Reading a nanobody interface through its mutants

The target is a DUF3223 domain-containing protein from Pseudomonadota.

Target sequence: MAKKVTVKSGTVYTTLGAAQAYFDALREGTAIEGKLSDPDRSDVLDIYHRYCQLDSWAGEVKDTVDVVAVWDNRQRGRGQYAQTKTFAVVSESGERSIFSIGKALAKIAV

Starting nanobody, numbered sequentially along the chain: QVQLQESGGGLVQAGGSLRLSCAASGNIDSIDVMGWYRQAPGKEREFVAAITYNGRAFYADSVKGRFTISRDNAKNTVYLQMNSLKPEDTAVYYCASIGGGYWGQGTQVTVSS

All structures and binding outcomes here are computational predictions, and none has been measured.

Problem: Nanobody V33, in CDR1, rests on target A21, while F58, in CDR2, lies against target Y22, A25 and L26. What does V33W/F58M do?

Solution: The modelled interaction gets weaker, and no reliable pose emerges. Tryptophan may crowd the helical surface, or flexible methionine may cover it less well than a ring. The starting design stays.

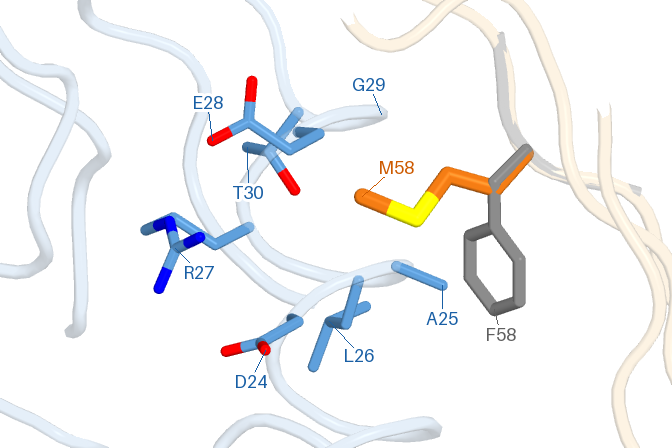
F58M on the earlier pose near target Y22's neighbours A25 and L26, with the old side chain gray, the new one orange and target residues blue. These views use one predicted model apiece and draw its polar contacts as dashes; a bond that most other predictions lack is treated as absent in the text.

Problem: Also in CDR2, T52 touches target Y22. How does T52W fare?

Solution: It scores below the starting design and is dropped. Its placement on the target is uncertain, but a plausible reason is that tryptophan needs more room than Y22 leaves.

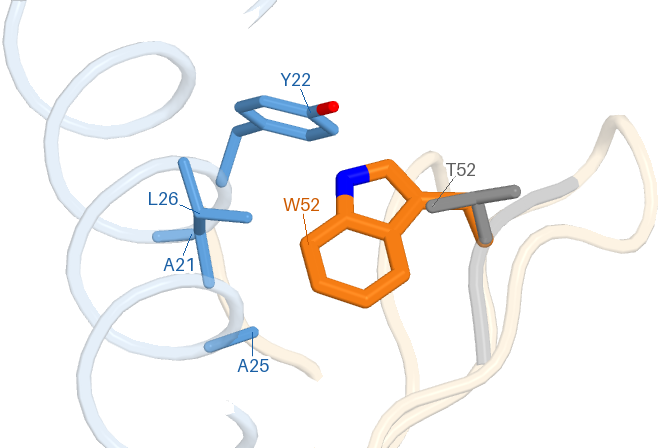
T52W on the earlier pose, near target A21, Y22, A25 and L26.

Problem: V33 contacts target A21, and Y59 in CDR2 only grazes target E28 and G29. What follows from V33D/Y59N?

Solution: The modelled interaction weakens, with no dependable pose, so neither replacement is kept. A charge against alanine's methyl group could be costly, though Y59N may also contribute.

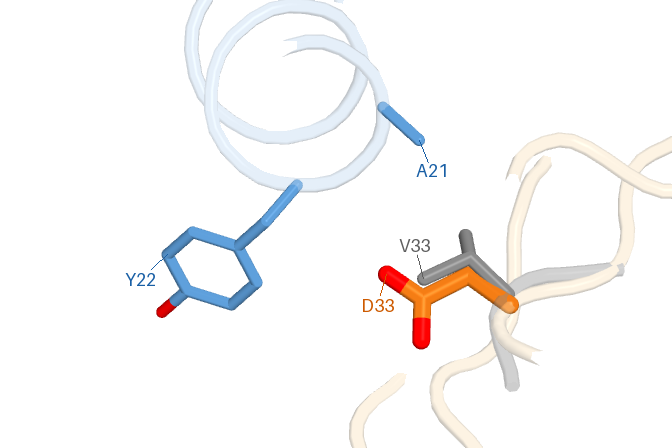
V33D on the earlier pose, beside target A21 and Y22.

Problem: A50 in CDR2 brushes target A25, which F58 also covers along with Y22 and L26. What about A50F/F58H?

Solution: This mutant scores below the starting design, which stands. The model cannot place it with confidence. Phenylalanine may overfill a narrow space, and polar histidine may suit the nonpolar patch poorly.

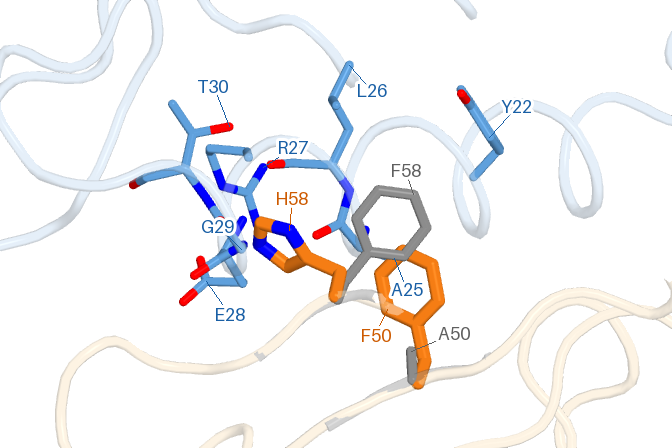
A50F/F58H on the earlier pose, near target Y22, A25 and L26.

Problem: D32 in CDR1 makes no consistent contact with the target. Does D32Y matter?

Solution: The modelled interaction becomes much stronger, and this is now the best design so far. Y32 has no consistent target contact either, so contacts do not explain the gain. Removing a charge or changing the loop's shape might.

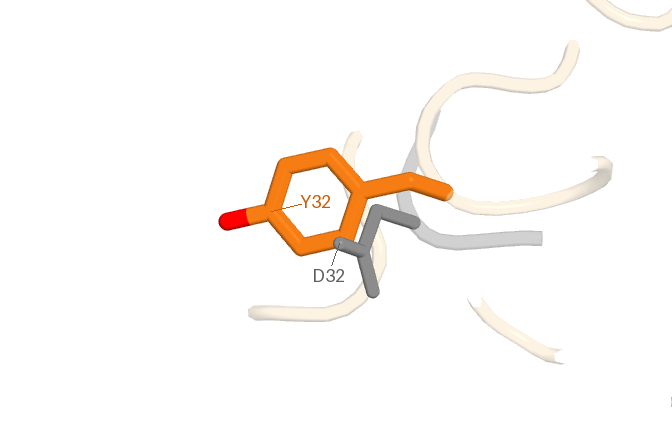
D32Y, with no target residue close enough to be drawn.

Problem: T52 sits against target Y22, and Y59 just reaches target G29. Where does T52G/Y59M land?

Solution: It lands far below the best design so far, without a trustworthy pose, and is discarded. Glycine removes the side chain that met Y22 and may loosen CDR2, but its effect cannot be separated from that of Y59M.

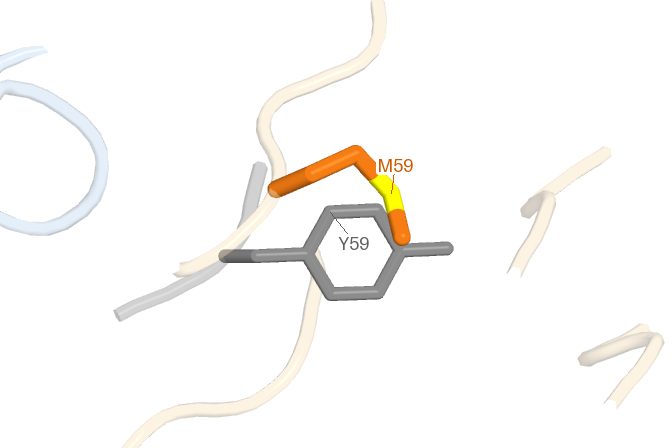
Y59M, with no target residue near enough to show.

Problem: D29 in CDR1 skims target T14 and T15, and F58 covers target Y22, A25 and L26. What happens with D29N/F58L?

Solution: The modelled interaction gets much weaker and the pose is unresolved, so the pair is dropped. Leucine is nonpolar but lacks a flat ring, making it the likelier culprit.

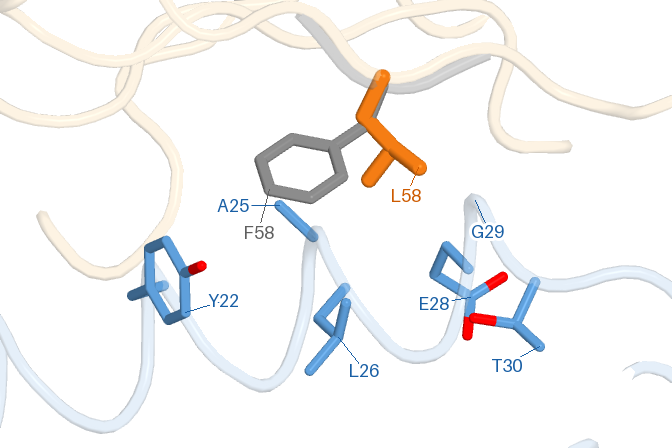
F58L on the earlier pose, near target Y22, A25 and L26.

Problem: R56 in CDR2 hydrogen-bonds to target Y22 and forms a salt bridge with target D40. I98 in CDR3 lightly touches target A21 and D24. What does R56K/I98F bring?

Solution: The mutant scores above the best design so far and takes its place. K56 keeps both polar links and also packs against Y22, while F98 settles on A21 and A25. Small alanines leave room for a ring to approach the helix, though either replacement could account for the gain.

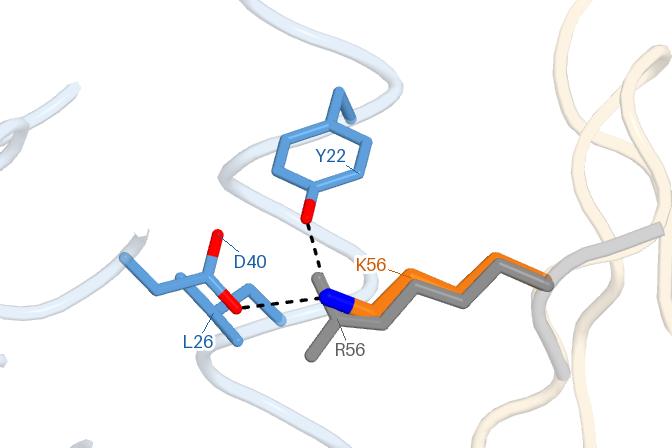
R56K with target Y22, L26 and D40.

Problem: In the best design so far, D29 now rests on target T15 and Y32 on target A18. How does D29E/Y32F compare?

Solution: The modelled interaction is about the same, and the pair is not adopted. E29 only grazes T15, while F32 leans on Y13 in a target strand. The tyrosine hydroxyl seems dispensable, unless the two replacements offset each other.

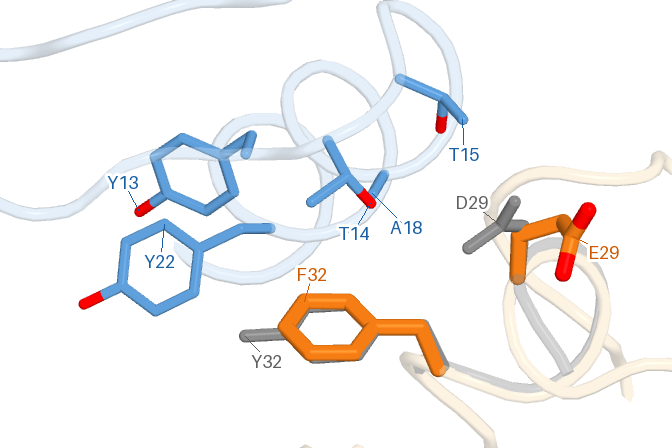
D29E/Y32F near target Y13, T15, A18 and Y22.

Problem: K56 links to target Y22 and D40, while F58 lies on target Y22, A25 and L26. What is the effect of K56L/F58I?

Solution: The mutant scores far below the best design so far and is set aside, with no convincing pose. Leucine can form neither the salt bridge nor the side-chain hydrogen bond, and losing the ring at 58 may add to the cost.

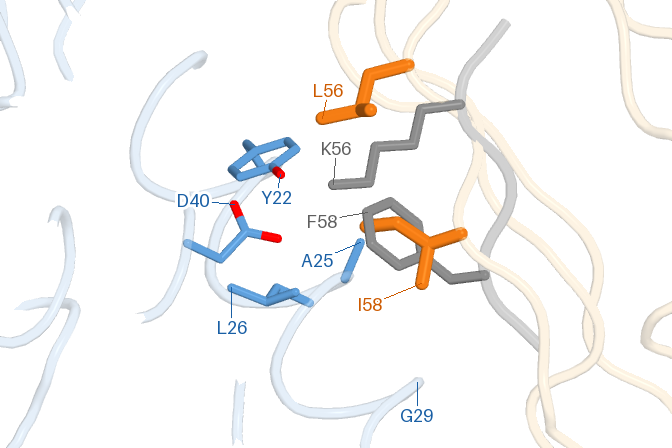
K56L/F58I near target Y22, A25, L26 and D40.

Problem: D29 meets target T15, and F58 meets target Y22, A25 and L26. How does D29Y/F58I turn out?

Solution: The modelled interaction is much weaker, so nothing is carried forward. Y29 and I58 touch the same target residues as their predecessors, leaving the loss unexplained by contacts. Branched isoleucine may reach the patch without matching its shape.

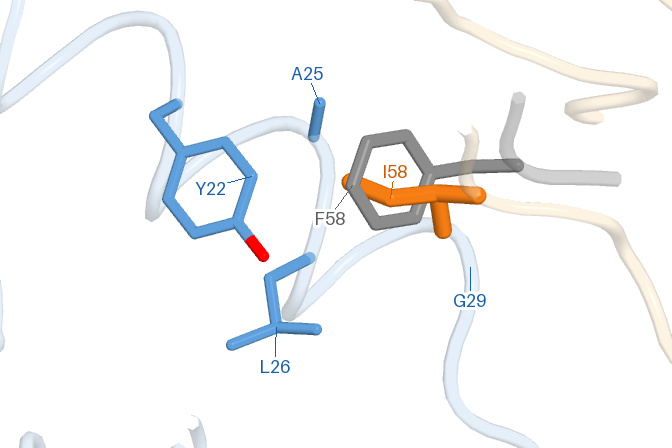
F58I beside target Y22, A25, L26 and G29.

Problem: A50 lies at the edge of target A25, and F98 covers target A21 and A25. What comes of A50Y/F98Q?

Solution: It scores well below the best design so far, by a large margin, and is dropped. No pose is reliable. Both mutants with a ring at 50 have lost ground, suggesting limited space, but polar glutamine may also be a poor partner for the alanines.

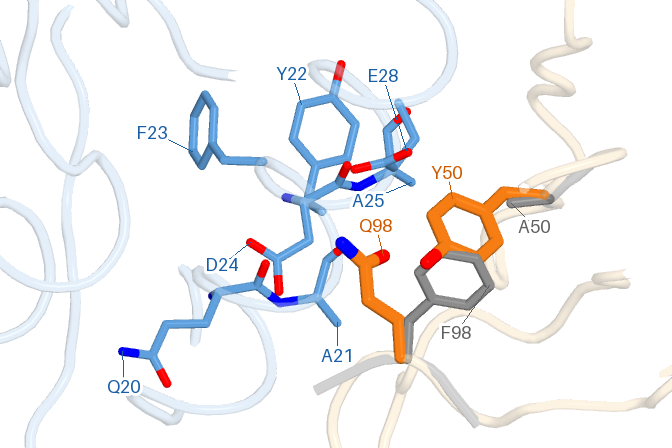
A50Y/F98Q on the earlier pose, near target A21, D24 and A25.

Problem: F58 presses on target Y22, A25 and L26. What does the hydroxyl added by F58Y do?

Solution: The modelled interaction weakens sharply and the pose becomes uncertain, so F58 stays. This single replacement shows that an aromatic ring is not sufficient. The hydroxyl probably finds too little room or no hydrogen-bond partner.

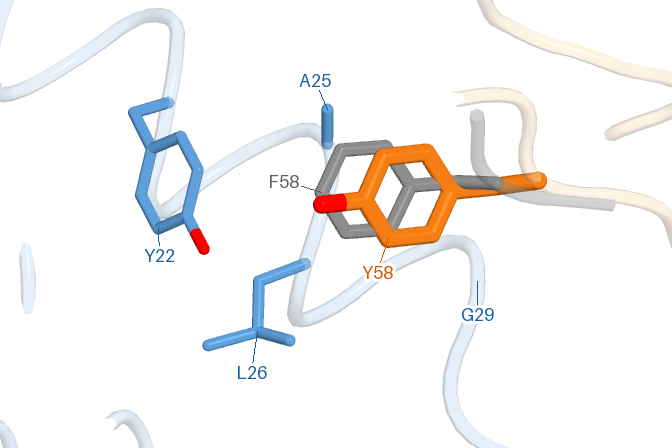
F58Y with target Y22, A25, L26 and G29.

Problem: D29 contacts target T15, and K56 engages target Y22 and D40. How does D29V/K56R score?

Solution: It falls far below the best design so far, lacks a credible pose and is not kept. Arginine made both polar links in earlier designs, so the cause is unclear. Valine may disturb CDR1, or arginine may fit less well with F98 present.

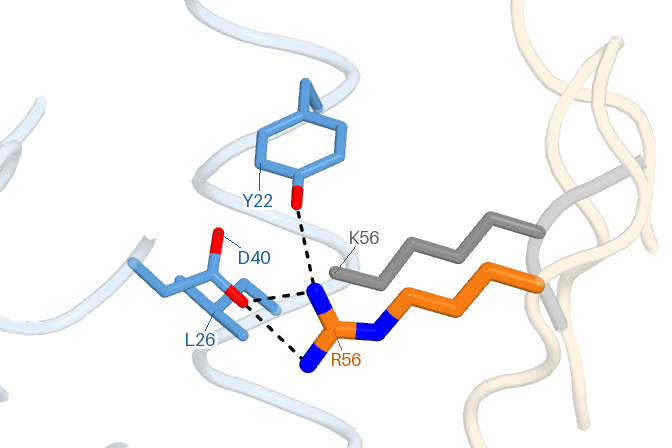
K56R near target Y22, L26 and D40.

Problem: Y32 rests on target A18, and F58 on target Y22, A25 and L26. What results from Y32L/F58D?

Solution: The modelled interaction gets far weaker, the pose is in doubt, and the mutant is discarded. Burying aspartate against a largely nonpolar patch is the likeliest cause, so this says little about leucine at 32.

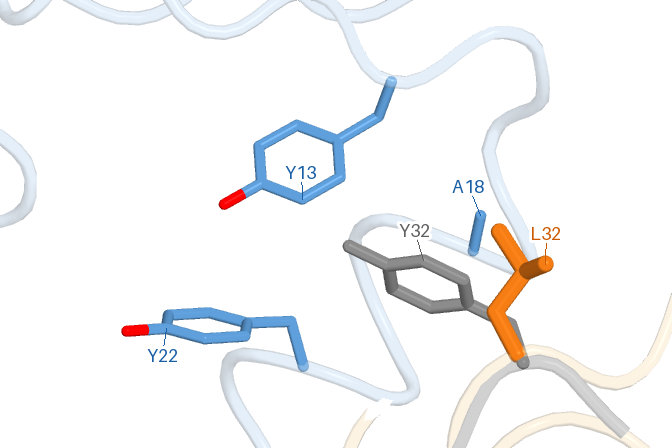
Y32L on the earlier pose, near target Y13, A18 and Y22.

Problem: With Y32 lying against target A18, what does Y32H change?

Solution: The mutant scores about level with the best design so far, which retains Y32. H32 still contacts A18, although nanobody K56 loses its packing against target Y22. Position 32 appears to accept rings of differing size and polarity.

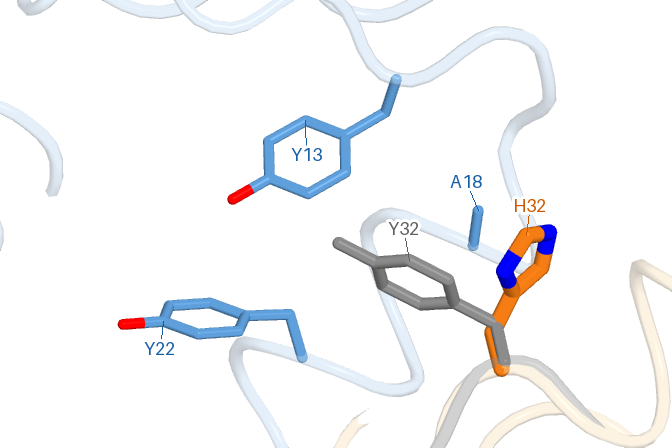
Y32H beside target Y13, A18 and Y22.

Problem: D29 sits on target T15, and G99 in CDR3 barely reaches target G17 and A21. What does D29N/G99E do?

Solution: The modelled interaction strengthens, and both replacements are kept. N29 has no lasting target contact, but E99 packs against G17, A18 and A21. Nanobody Y32 also gains target Y22, and F98 gains target D24. Glutamate's methylene groups may fill space that glycine left empty, though neither replacement is tested alone.

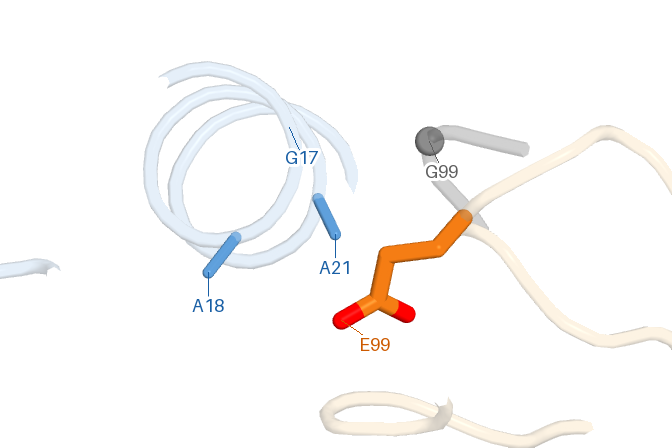
G99E with target G17, A18 and A21.

The best design overall carries D29N/D32Y/R56K/I98F/G99E. It scores far above the starting nanobody, and its interface is predicted with confidence.

Final sequence: QVQLQESGGGLVQAGGSLRLSCAASGNINSIYVMGWYRQAPGKEREFVAAITYNGKAFYADSVKGRFTISRDNAKNTVYLQMNSLKPEDTAVYYCASFEGGYWGQGTQVTVSS

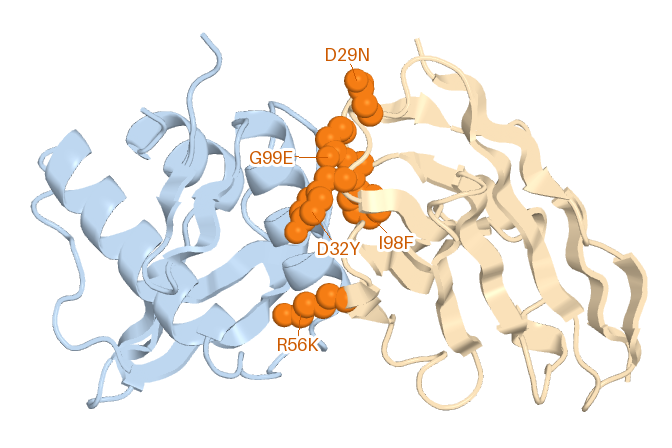
The final complex, with the target pale blue, the nanobody pale orange and side chains that differ from the start as orange spheres.

The predictions favor a binder that closely covers the target's helical surface from G17 to G29. At its centre they favor phenylalanine at nanobody position 58, over target Y22, A25 and L26. Every mutant replacing it scores lower, even F58Y alone. Beside it, K56 supplies a positive charge for target D40 and a hydrogen bond to Y22, while compact T52 and V33 meet target Y22 and A21.

In CDR3, the favored design lays the F98 ring over target A21, D24 and A25, and the E99 side chain along G17, A18 and A21. At 32 the predictions prefer tyrosine to aspartate, with histidine and phenylalanine looking comparable. Y32 ultimately touches target Y13, A18 and Y22. Framework residues complete the interface, with F47 on target E28 and G29 and D61 on target loop residue A31.

The predictions disfavor tryptophan at 52 and a hydroxyl on the ring at 58. On the less certain evidence of paired replacements, they also argue against bulky rings at 33 or 50, aspartate at 33 or 58, glycine at 52, glutamine at 98 and loss of the positive charge at 56.